Client: The target is a cupin domain-containing protein from Chloroflexota: MVPKRSPAKRWCYSKDRAKRKEGESPMDPIRRRDAALATAMPWGRIQWLVTGEAQPGANVTFGFVEIEPGAKNPLMRHPNCDEVLYLLEGELDHSLEGKRYRLKPGDSIFIPRGARHDANNPGTVTARMVVAYDTGNRKIEILDGGAD

The starting design is an 87-residue minibinder: VEDDELTEDERELLAILQRVANAGVIVPPEDDDDGADTPEAAFKQYESSFKPAGLSEEEIQRIRRRFRRNLRETRRAIRRLIRLLYF

Predicted structure:
């Protein structure tokens, strides 16, 4: 009679590297915005919720952005990805290839790869938005000046 | 990397990059990675941004040493961290 070995081995995974990851392992599908790193800029704040670095293999980037009243970010383009911006609160005056568009809450703007763009808050309250990109590893080309 | 757990080295570099960005416009590394062949040349591409940002000579020399130690990894780190600052 052949002794039976339990085939319950399910590719035991060493957890030696995952100790600091156990609470938020790479397999956890949830990003909690209040725990996400917030990067402060003179014009506002950014919190990246999904990136190819934080979620290995992700083919998208997703972020939450705040722009302070009267503030602007620099003019730039992303040669390797498209972008969608969705305004949640406030107002936005967004440029795209030399034209300006006013957004109100609930509006979105599509920014094709390579398009020159910036975002300005002409209002008196913080503008809050989400941004999405069809890459986990977007490239950034800062252009001159941006809108005054 | 977990959302708010950068290594100490990454936090230091990010803080420097934030100061450079706050003083002006930071120039991300070139997309094709062929800007400079040597650590000194790569460091020189950023040098004009450091003094306007108020970096100390010690901070500047730490960045220079980082390029010397591993040019490719330093460029990759800068590209990765700059993505945190712009959208």
């Amino acid at each position: 009679m052949v002794p039976k070995r339990s085939p319950a081995k399910r590719w035991c995974y060493s957890k030696d590297r995952a100790k600091r990851k156990e609470g938020e392992s790479p397999m956890d599908p949830i990003r909690r915005r209040d725990a996400a790193l917030a990067t402060a800029m003179p014009w506002g704040r950014i919190q990246w919720l999904v990136t190819g670095e934080a979620q290995p293999g992700a083919n998208v980037t997703f972020g939450f952005v705040e722009i302070e009243p009267g503030a602007k970010n620099p003019l730039m383009r992303h040669p390797n990805c498209d972008e969608v911006l969705y305004l949640l609160e406030g107002e936005l005056d967004h440029s795209l290839e030399g034209k300006r568009y006013r957004l109100k809450p609930g509006d979105s703007i599509f920014i094709p790869r390579g398009a020159r763009h910036d975002a300005n808050n002409p209002g008196t309250v913080t503008a809050r938005m989400v941004v999405a990109y069809d890459t986990g590893n977007r490239k950034i080309e800062i252009l001159d000046g941006g809108a005054d | 990397v977990e959302d708010d757990e950068l290594t100490e080295d990454e936090r230091e570099l990010l803080a420097i990059l934030q100061r450079v960005a706050n003083a002006g416009v930071i120039v991300p590394p070139e997309d094709d990675d062929d800007g400079a062949d040597t650590p000194e040349a790569a460091f020189k591409q950023y040098e004009s941004s450091f003094k306007p940002a108020g970096l100390s000579e010690e901070e500047i020399q730490r960045i220079r040493r980082r390029f010397r130690r591993n040019l490719r990894e330093t460029r990759r780190a800068i590209r990765r961290l700059i993505r945190l600052l712009y959208f």

How does it sit?

Consultant: All structures and binding effects here are computed predictions, not measurements. The binder's last residue, Phe87, nestles among target Trp43, Ile46, Trp48, Val65, Ile67 and Val131. Beside it, binder Tyr86 lies against target Pro74, Met76 and Ile142, while Leu84 and Leu85 end the fourth helix. Binder Arg80 forms a salt bridge with target Glu53, and the first helix meets target Ala40 and Pro42.

Client: Binder Asp3 grazes target Arg31, and Leu84 rests on target Trp48. Does Asp3→Tyr + Leu84→Val make binding less effective?

Consultant: Yes, the prediction is less effective. The binder repositions, with Tyr3 only brushing target Leu37. Val84 meets target Thr39 and keeps a backbone hydrogen bond to Trp48, but may be too short to cover its ring.

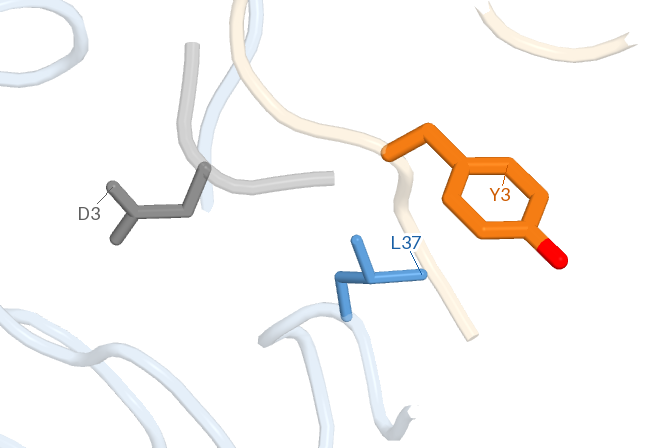
Asp3→Tyr near target Leu37, old binder overlaid on the new pose, with old side chains gray, new ones orange and target residues blue. In every panel, a dashed line is a polar contact in that particular model; the text goes by what most predictions agree on, which may be fewer bonds.

Client: Pro28 has no steady partner; Tyr86 touches target Pro74, Met76 and Ile142. Does Pro28→Val + Tyr86→Ile bind less well than the start?

Consultant: Yes, less well in the model. Val28 stays free. In a shifted pose, Ile86 gains target Ile140 but loses Pro74, perhaps lacking the ring's reach.

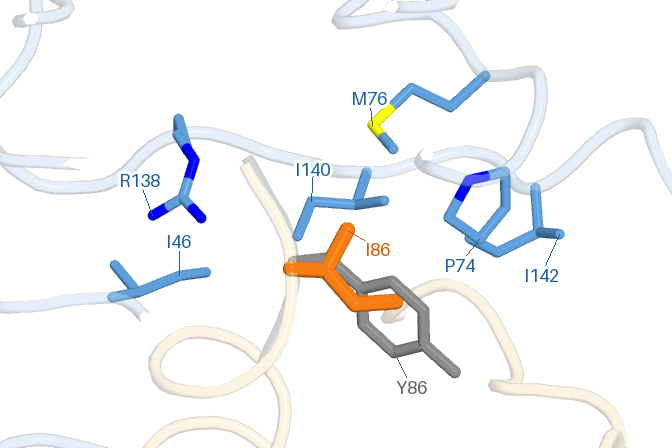
Tyr86→Ile with target Pro74, Met76, Ile140 and Ile142.

Client: Ala21 skims target Met41. Which way does Ala21→Tyr + Pro28→Tyr move binding?

Consultant: No real change is predicted. Tyr21 lies against target Met41, Pro42, Trp43 and Pro74, and Tyr28 grazes Ile142. But the binder moves and Phe87 loses target Ile67, possibly cancelling any gain.

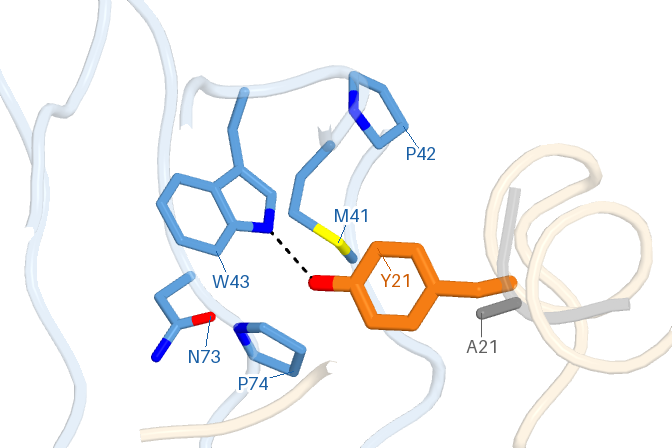
Ala21→Tyr with target Met41, Pro42, Trp43 and Pro74.

Client: Glu2 has no steady contact, and Ile26 brushes target Ile142. Does Glu2→Ala + Ile26→Ser weaken binding?

Consultant: No, it is modelled as about equally effective. Both new residues merely graze the target. Binder Glu5 gains a salt bridge to target Arg31 as the binder resettles, without evident benefit.

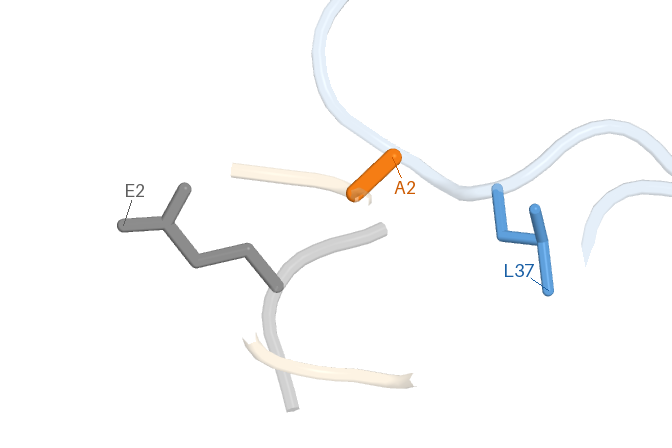
Glu2→Ala near target Leu37, old binder overlaid on the new pose.

Client: Leu84 covers target Trp48, and Leu85 touches target Thr39 and Met41. Does Leu84→Ile + Leu85→Ala bind less well?

Consultant: Yes, far less well by prediction, with no reliable placement. Alanine removes nonpolar bulk and isoleucine branches near the backbone; either might disturb this helix end.

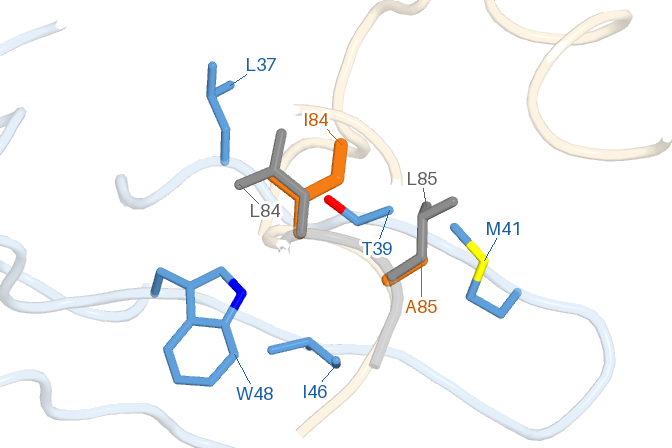
Leu84→Ile + Leu85→Ala with target Thr39, Met41 and Trp48.

Client: With Leu84 still on target Trp48 and Tyr86 on its nonpolar patch, which direction for Leu84→Ile + Tyr86→Gln?

Consultant: Downward: predicted binding deteriorates, and placement is again uncertain. Polar glutamine probably suits that patch poorly, though Ile84 is common to both of these losses.

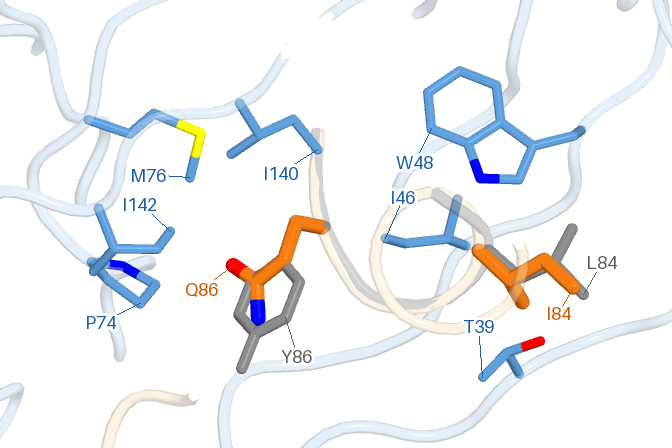
Leu84→Ile + Tyr86→Gln with target Trp48, Pro74, Met76 and Ile142.

Client: Glu2 is unengaged, and Ile82 skims target Ile140. Does Glu2→Thr + Ile82→Thr make the binder less effective?

Consultant: No, more effective in the prediction, so this becomes the current lead. The binder shifts: Thr2 rests against target Arg31, Glu5 pairs with that arginine, and Val1 forms backbone hydrogen bonds with target Leu37 and Trp48. Thr82 has no steady partner. Securing the N-terminus plausibly helps, though either mutation could be responsible.

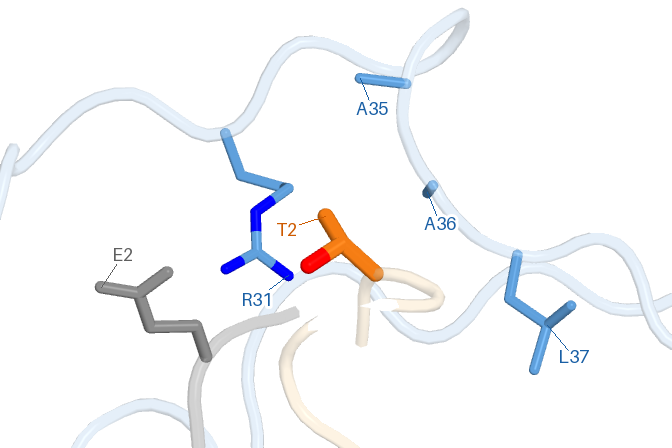
Glu2→Thr with target Arg31, Ala35 and Leu37, old binder overlaid on the new pose.

Client: Leu14 grazes target Leu37, and Pro28 now grazes target Ile142. Does Leu14→Ile + Pro28→Tyr bind less well than the current lead?

Consultant: Yes, much less well in the model. Ile14 brushes target Thr39 and Tyr28 leans on Ile142, which hardly explains it. Tyr28 was tolerated in an earlier pair, so suspicion falls on Ile14.

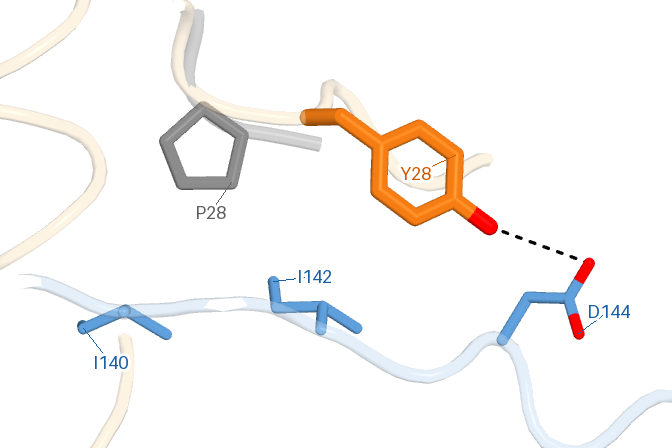
Pro28→Tyr with target Ile140, Ile142 and Asp144.

Client: Leu84 hydrogen-bonds through its backbone to target Thr39 and Trp48; Tyr86 spans target Met41, Pro74, Met76 and Ile142. Which way for Leu84→Asn + Tyr86→Met?

Consultant: Sharply downward, as computed. Asn84 loses the Thr39 bond, and Met86 loses Met41, Pro74 and Met76. Binder Arg83 also sits near the like-charged target Arg138. Reduced nonpolar coverage is a likely cause.

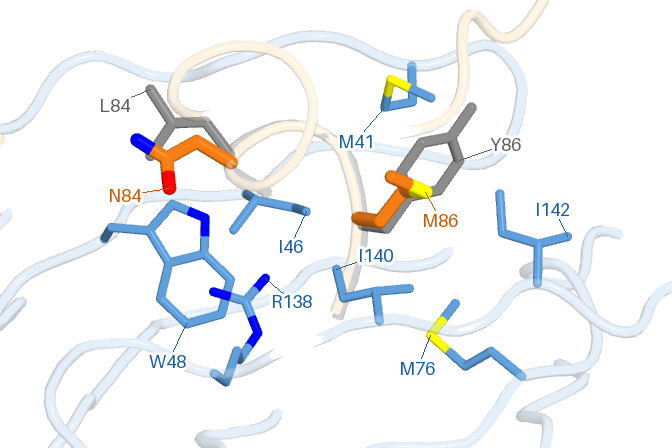
Leu84→Asn + Tyr86→Met with target Met41, Trp48, Met76 and Arg138.

Client: Glu5 pairs with target Arg31, and Leu85 touches target Thr39 and Met41. Does Glu5→Asn + Leu85→Phe weaken binding?

Consultant: No, it is predicted to be about as effective, and the lead stands. Phe85 keeps the same partners. Asn5 trades the salt bridge for a hydrogen bond to target Glu53's backbone, and Val1's bonds disappear, perhaps offsetting new packing elsewhere.

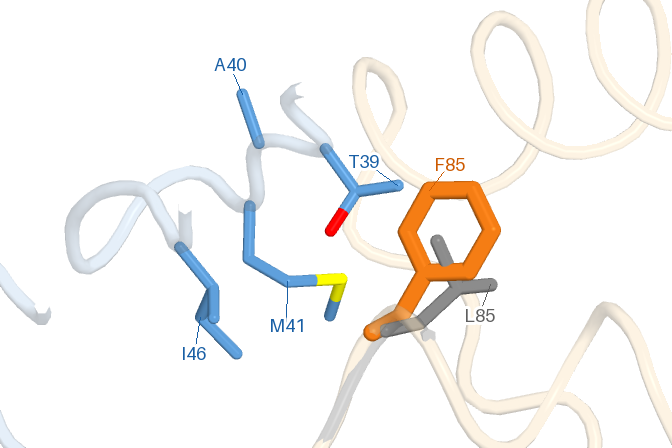
Leu85→Phe with target Thr39, Ala40, Met41 and Ile46.

Client: Leu6 brushes target Leu37, with Leu85 as before. Does Leu6→Met + Leu85→Phe bind less well?

Consultant: No, it is expected to bind better and becomes the current lead. Both residues keep their partners, while binder Gln18 settles against target Ala40 and Tyr86 against target Ile140. Those gains accompanied Phe85 last time too, but here the N-terminal bonds survive, which may make the difference. Met6 could also contribute.

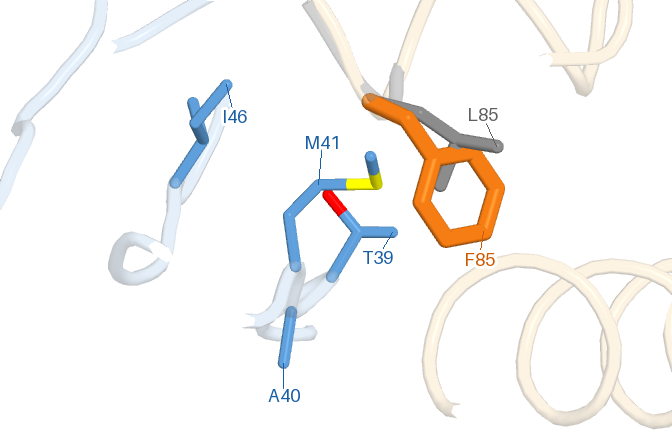
Leu85→Phe with target Thr39, Ala40, Met41 and Ile46.

Client: Gln18 hydrogen-bonds to target Ala40's backbone, and Leu84 holds target Thr39 and Trp48. Which direction for Gln18→Val + Leu84→Met?

Consultant: Predicted binding falls steeply. Valine's side chain cannot hydrogen-bond, Met84 loses the Thr39 bond, and the binder shifts, losing the holds of Val1 and Thr2. Either mutation might start that unravelling.

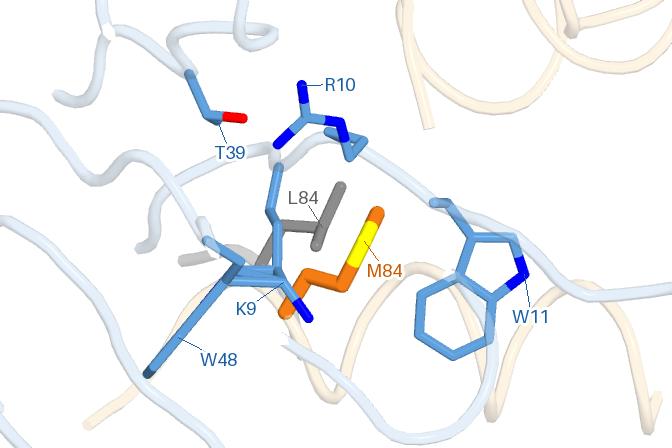
Leu84→Met with target Trp11, Thr39 and Trp48.

Client: Asn22 lightly touches target Ala40 and Pro42; Pro52 has no steady target contact. Does Asn22→Met + Pro52→Lys make binding less effective?

Consultant: No, more effective in the model, and it is the new lead. Met22 lies along target Ala40, Met41 and Pro42, a nonpolar stretch that plausibly suits it better than an amide. Binder Leu84 adds packing against target Thr39. Lys52 stays off the target but might help its own helix.

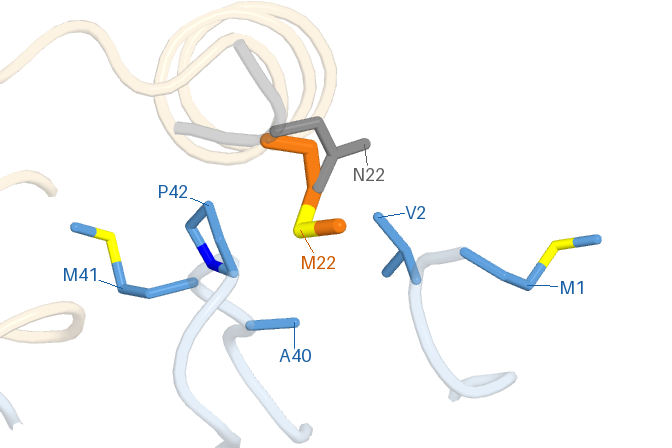
Asn22→Met with target Ala40, Met41 and Pro42.

Client: Val1's backbone bonds to target Leu37 and Trp48; Leu14 skims target Leu37 and Thr39. Does Val1→Met + Leu14→Tyr bind less well than the current lead?

Consultant: Yes, the prediction is far worse. No trustworthy pose emerges, so contacts cannot say why.

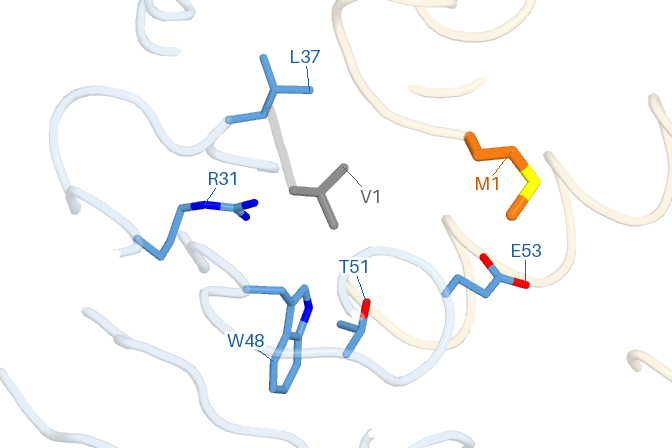
Val1→Met with target Arg31, Leu37 and Trp48, the mutant overlaid on the earlier pose.

Client: Val1 has those same bonds, and Ile26 grazes target Pro74 and Ile142. Which way for Val1→Met + Ile26→Asn?

Consultant: No directional change is predicted, so the lead stays. Met1 keeps both backbone bonds and rests on target Leu37, while Asn26 makes only glancing contacts. That points to Tyr14 in the previous loss.

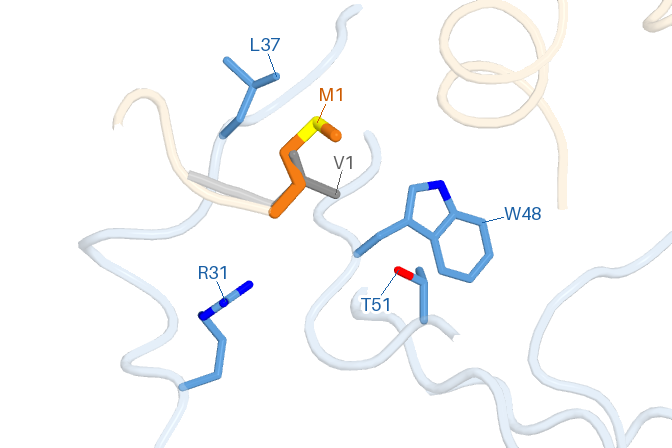
Val1→Met with target Arg31, Leu37 and Trp48.

Client: Thr2 lies against target Arg31 and Ala35; Asp4 is unengaged. Does Thr2→Trp + Asp4→Glu weaken binding?

Consultant: Yes, modelled binding is weaker. Trp2 keeps only Arg31, and Glu4 brushes target Lys9. The binder moves, losing Val1's bonds and Glu5's salt bridge, perhaps because tryptophan is too bulky here.

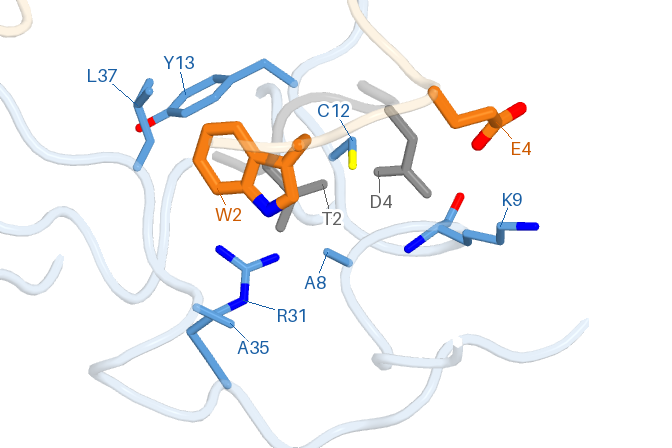
Thr2→Trp + Asp4→Glu with target Lys9, Arg31 and Ala35, old binder overlaid on the new pose.

Client: Leu14 skims target Leu37 and Thr39, while Phe67 has no steady target contact. Does Leu14→Tyr + Phe67→Ile bind less well?

Consultant: Yes, far less well by prediction. Neither new residue engages the target, yet the binder shifts and its first two residues lose their holds. Leu14 may support the binder's own fold.

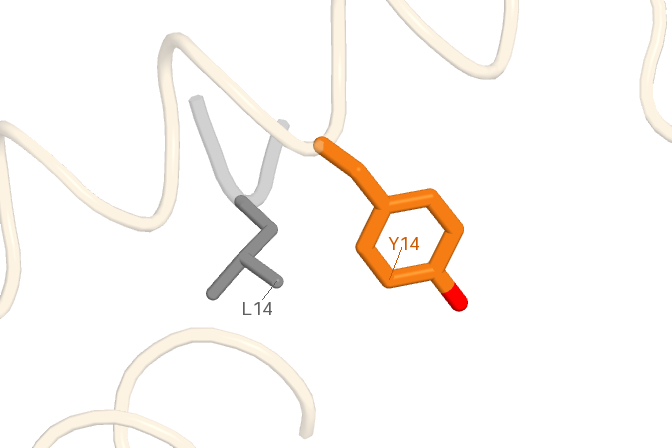
Leu14→Tyr, old binder overlaid on the new pose, with no target residue close enough to draw.

Client: Ala21 grazes target Ala40, Met41 and Pro42; Ile26 grazes target Pro74 and Ile142. Which direction for Ala21→Val + Ile26→Asn?

Consultant: Strongly downward in the model. Val21 loses contact, Asn26 skims target Glu141 to Leu143, and the repositioned binder loses the grip of Val1 and Thr2. Asn26 was tolerated before, implicating valine. Tyr21 was tolerated too, so branching near the helix backbone is a likelier problem than size.

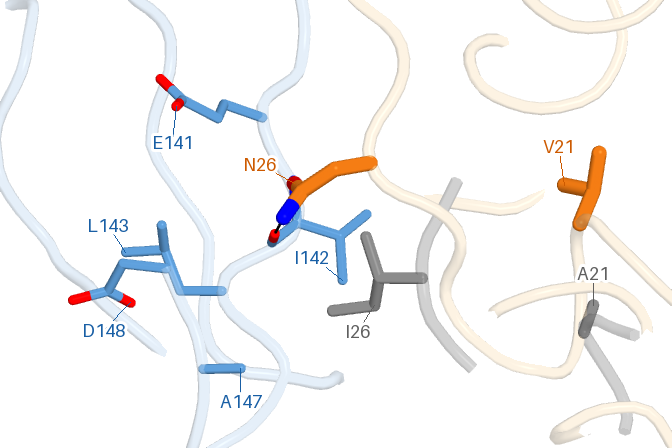
Ala21→Val + Ile26→Asn with target Glu141, Ile142 and Leu143.

Client: Which design is best overall?

Consultant: The one carrying Glu2→Thr + Leu6→Met + Asn22→Met + Pro52→Lys + Ile82→Thr + Leu85→Phe, predicted to bind far better than the start, with a confidently modelled interface: VTDDEMTEDERELLAILQRVAMAGVIVPPEDDDDGADTPEAAFKQYESSFKKAGLSEEEIQRIRRRFRRNLRETRRAIRRLTRLFYF

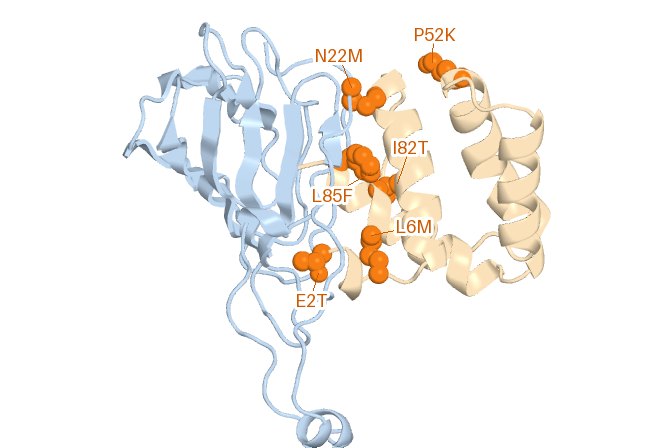
The final complex, target pale blue and binder pale orange, with side chains that differ from the start as orange spheres.

Client: What does this target want from a binder?

Consultant: The predictions favor a nonpolar C-terminal anchor: Leu84 on target Trp48, leucine or phenylalanine at 85 on target Thr39 and Met41, Tyr86 across target Pro74, Met76 and Ile142, and Phe87, never varied, in its largely hydrophobic pocket. Along target Ala40 to Pro42, they favor Gln18's hydrogen bond and nonpolar Met22. At the N-terminus, they favor backbone bonds from residue 1, a modest residue like Thr2, and acidic Glu5 facing target Arg31.

They disfavor replacing Leu14, Leu84 or Tyr86, valine at 21, and bulk at 2. Every mutation came paired, so these individual preferences remain inferences.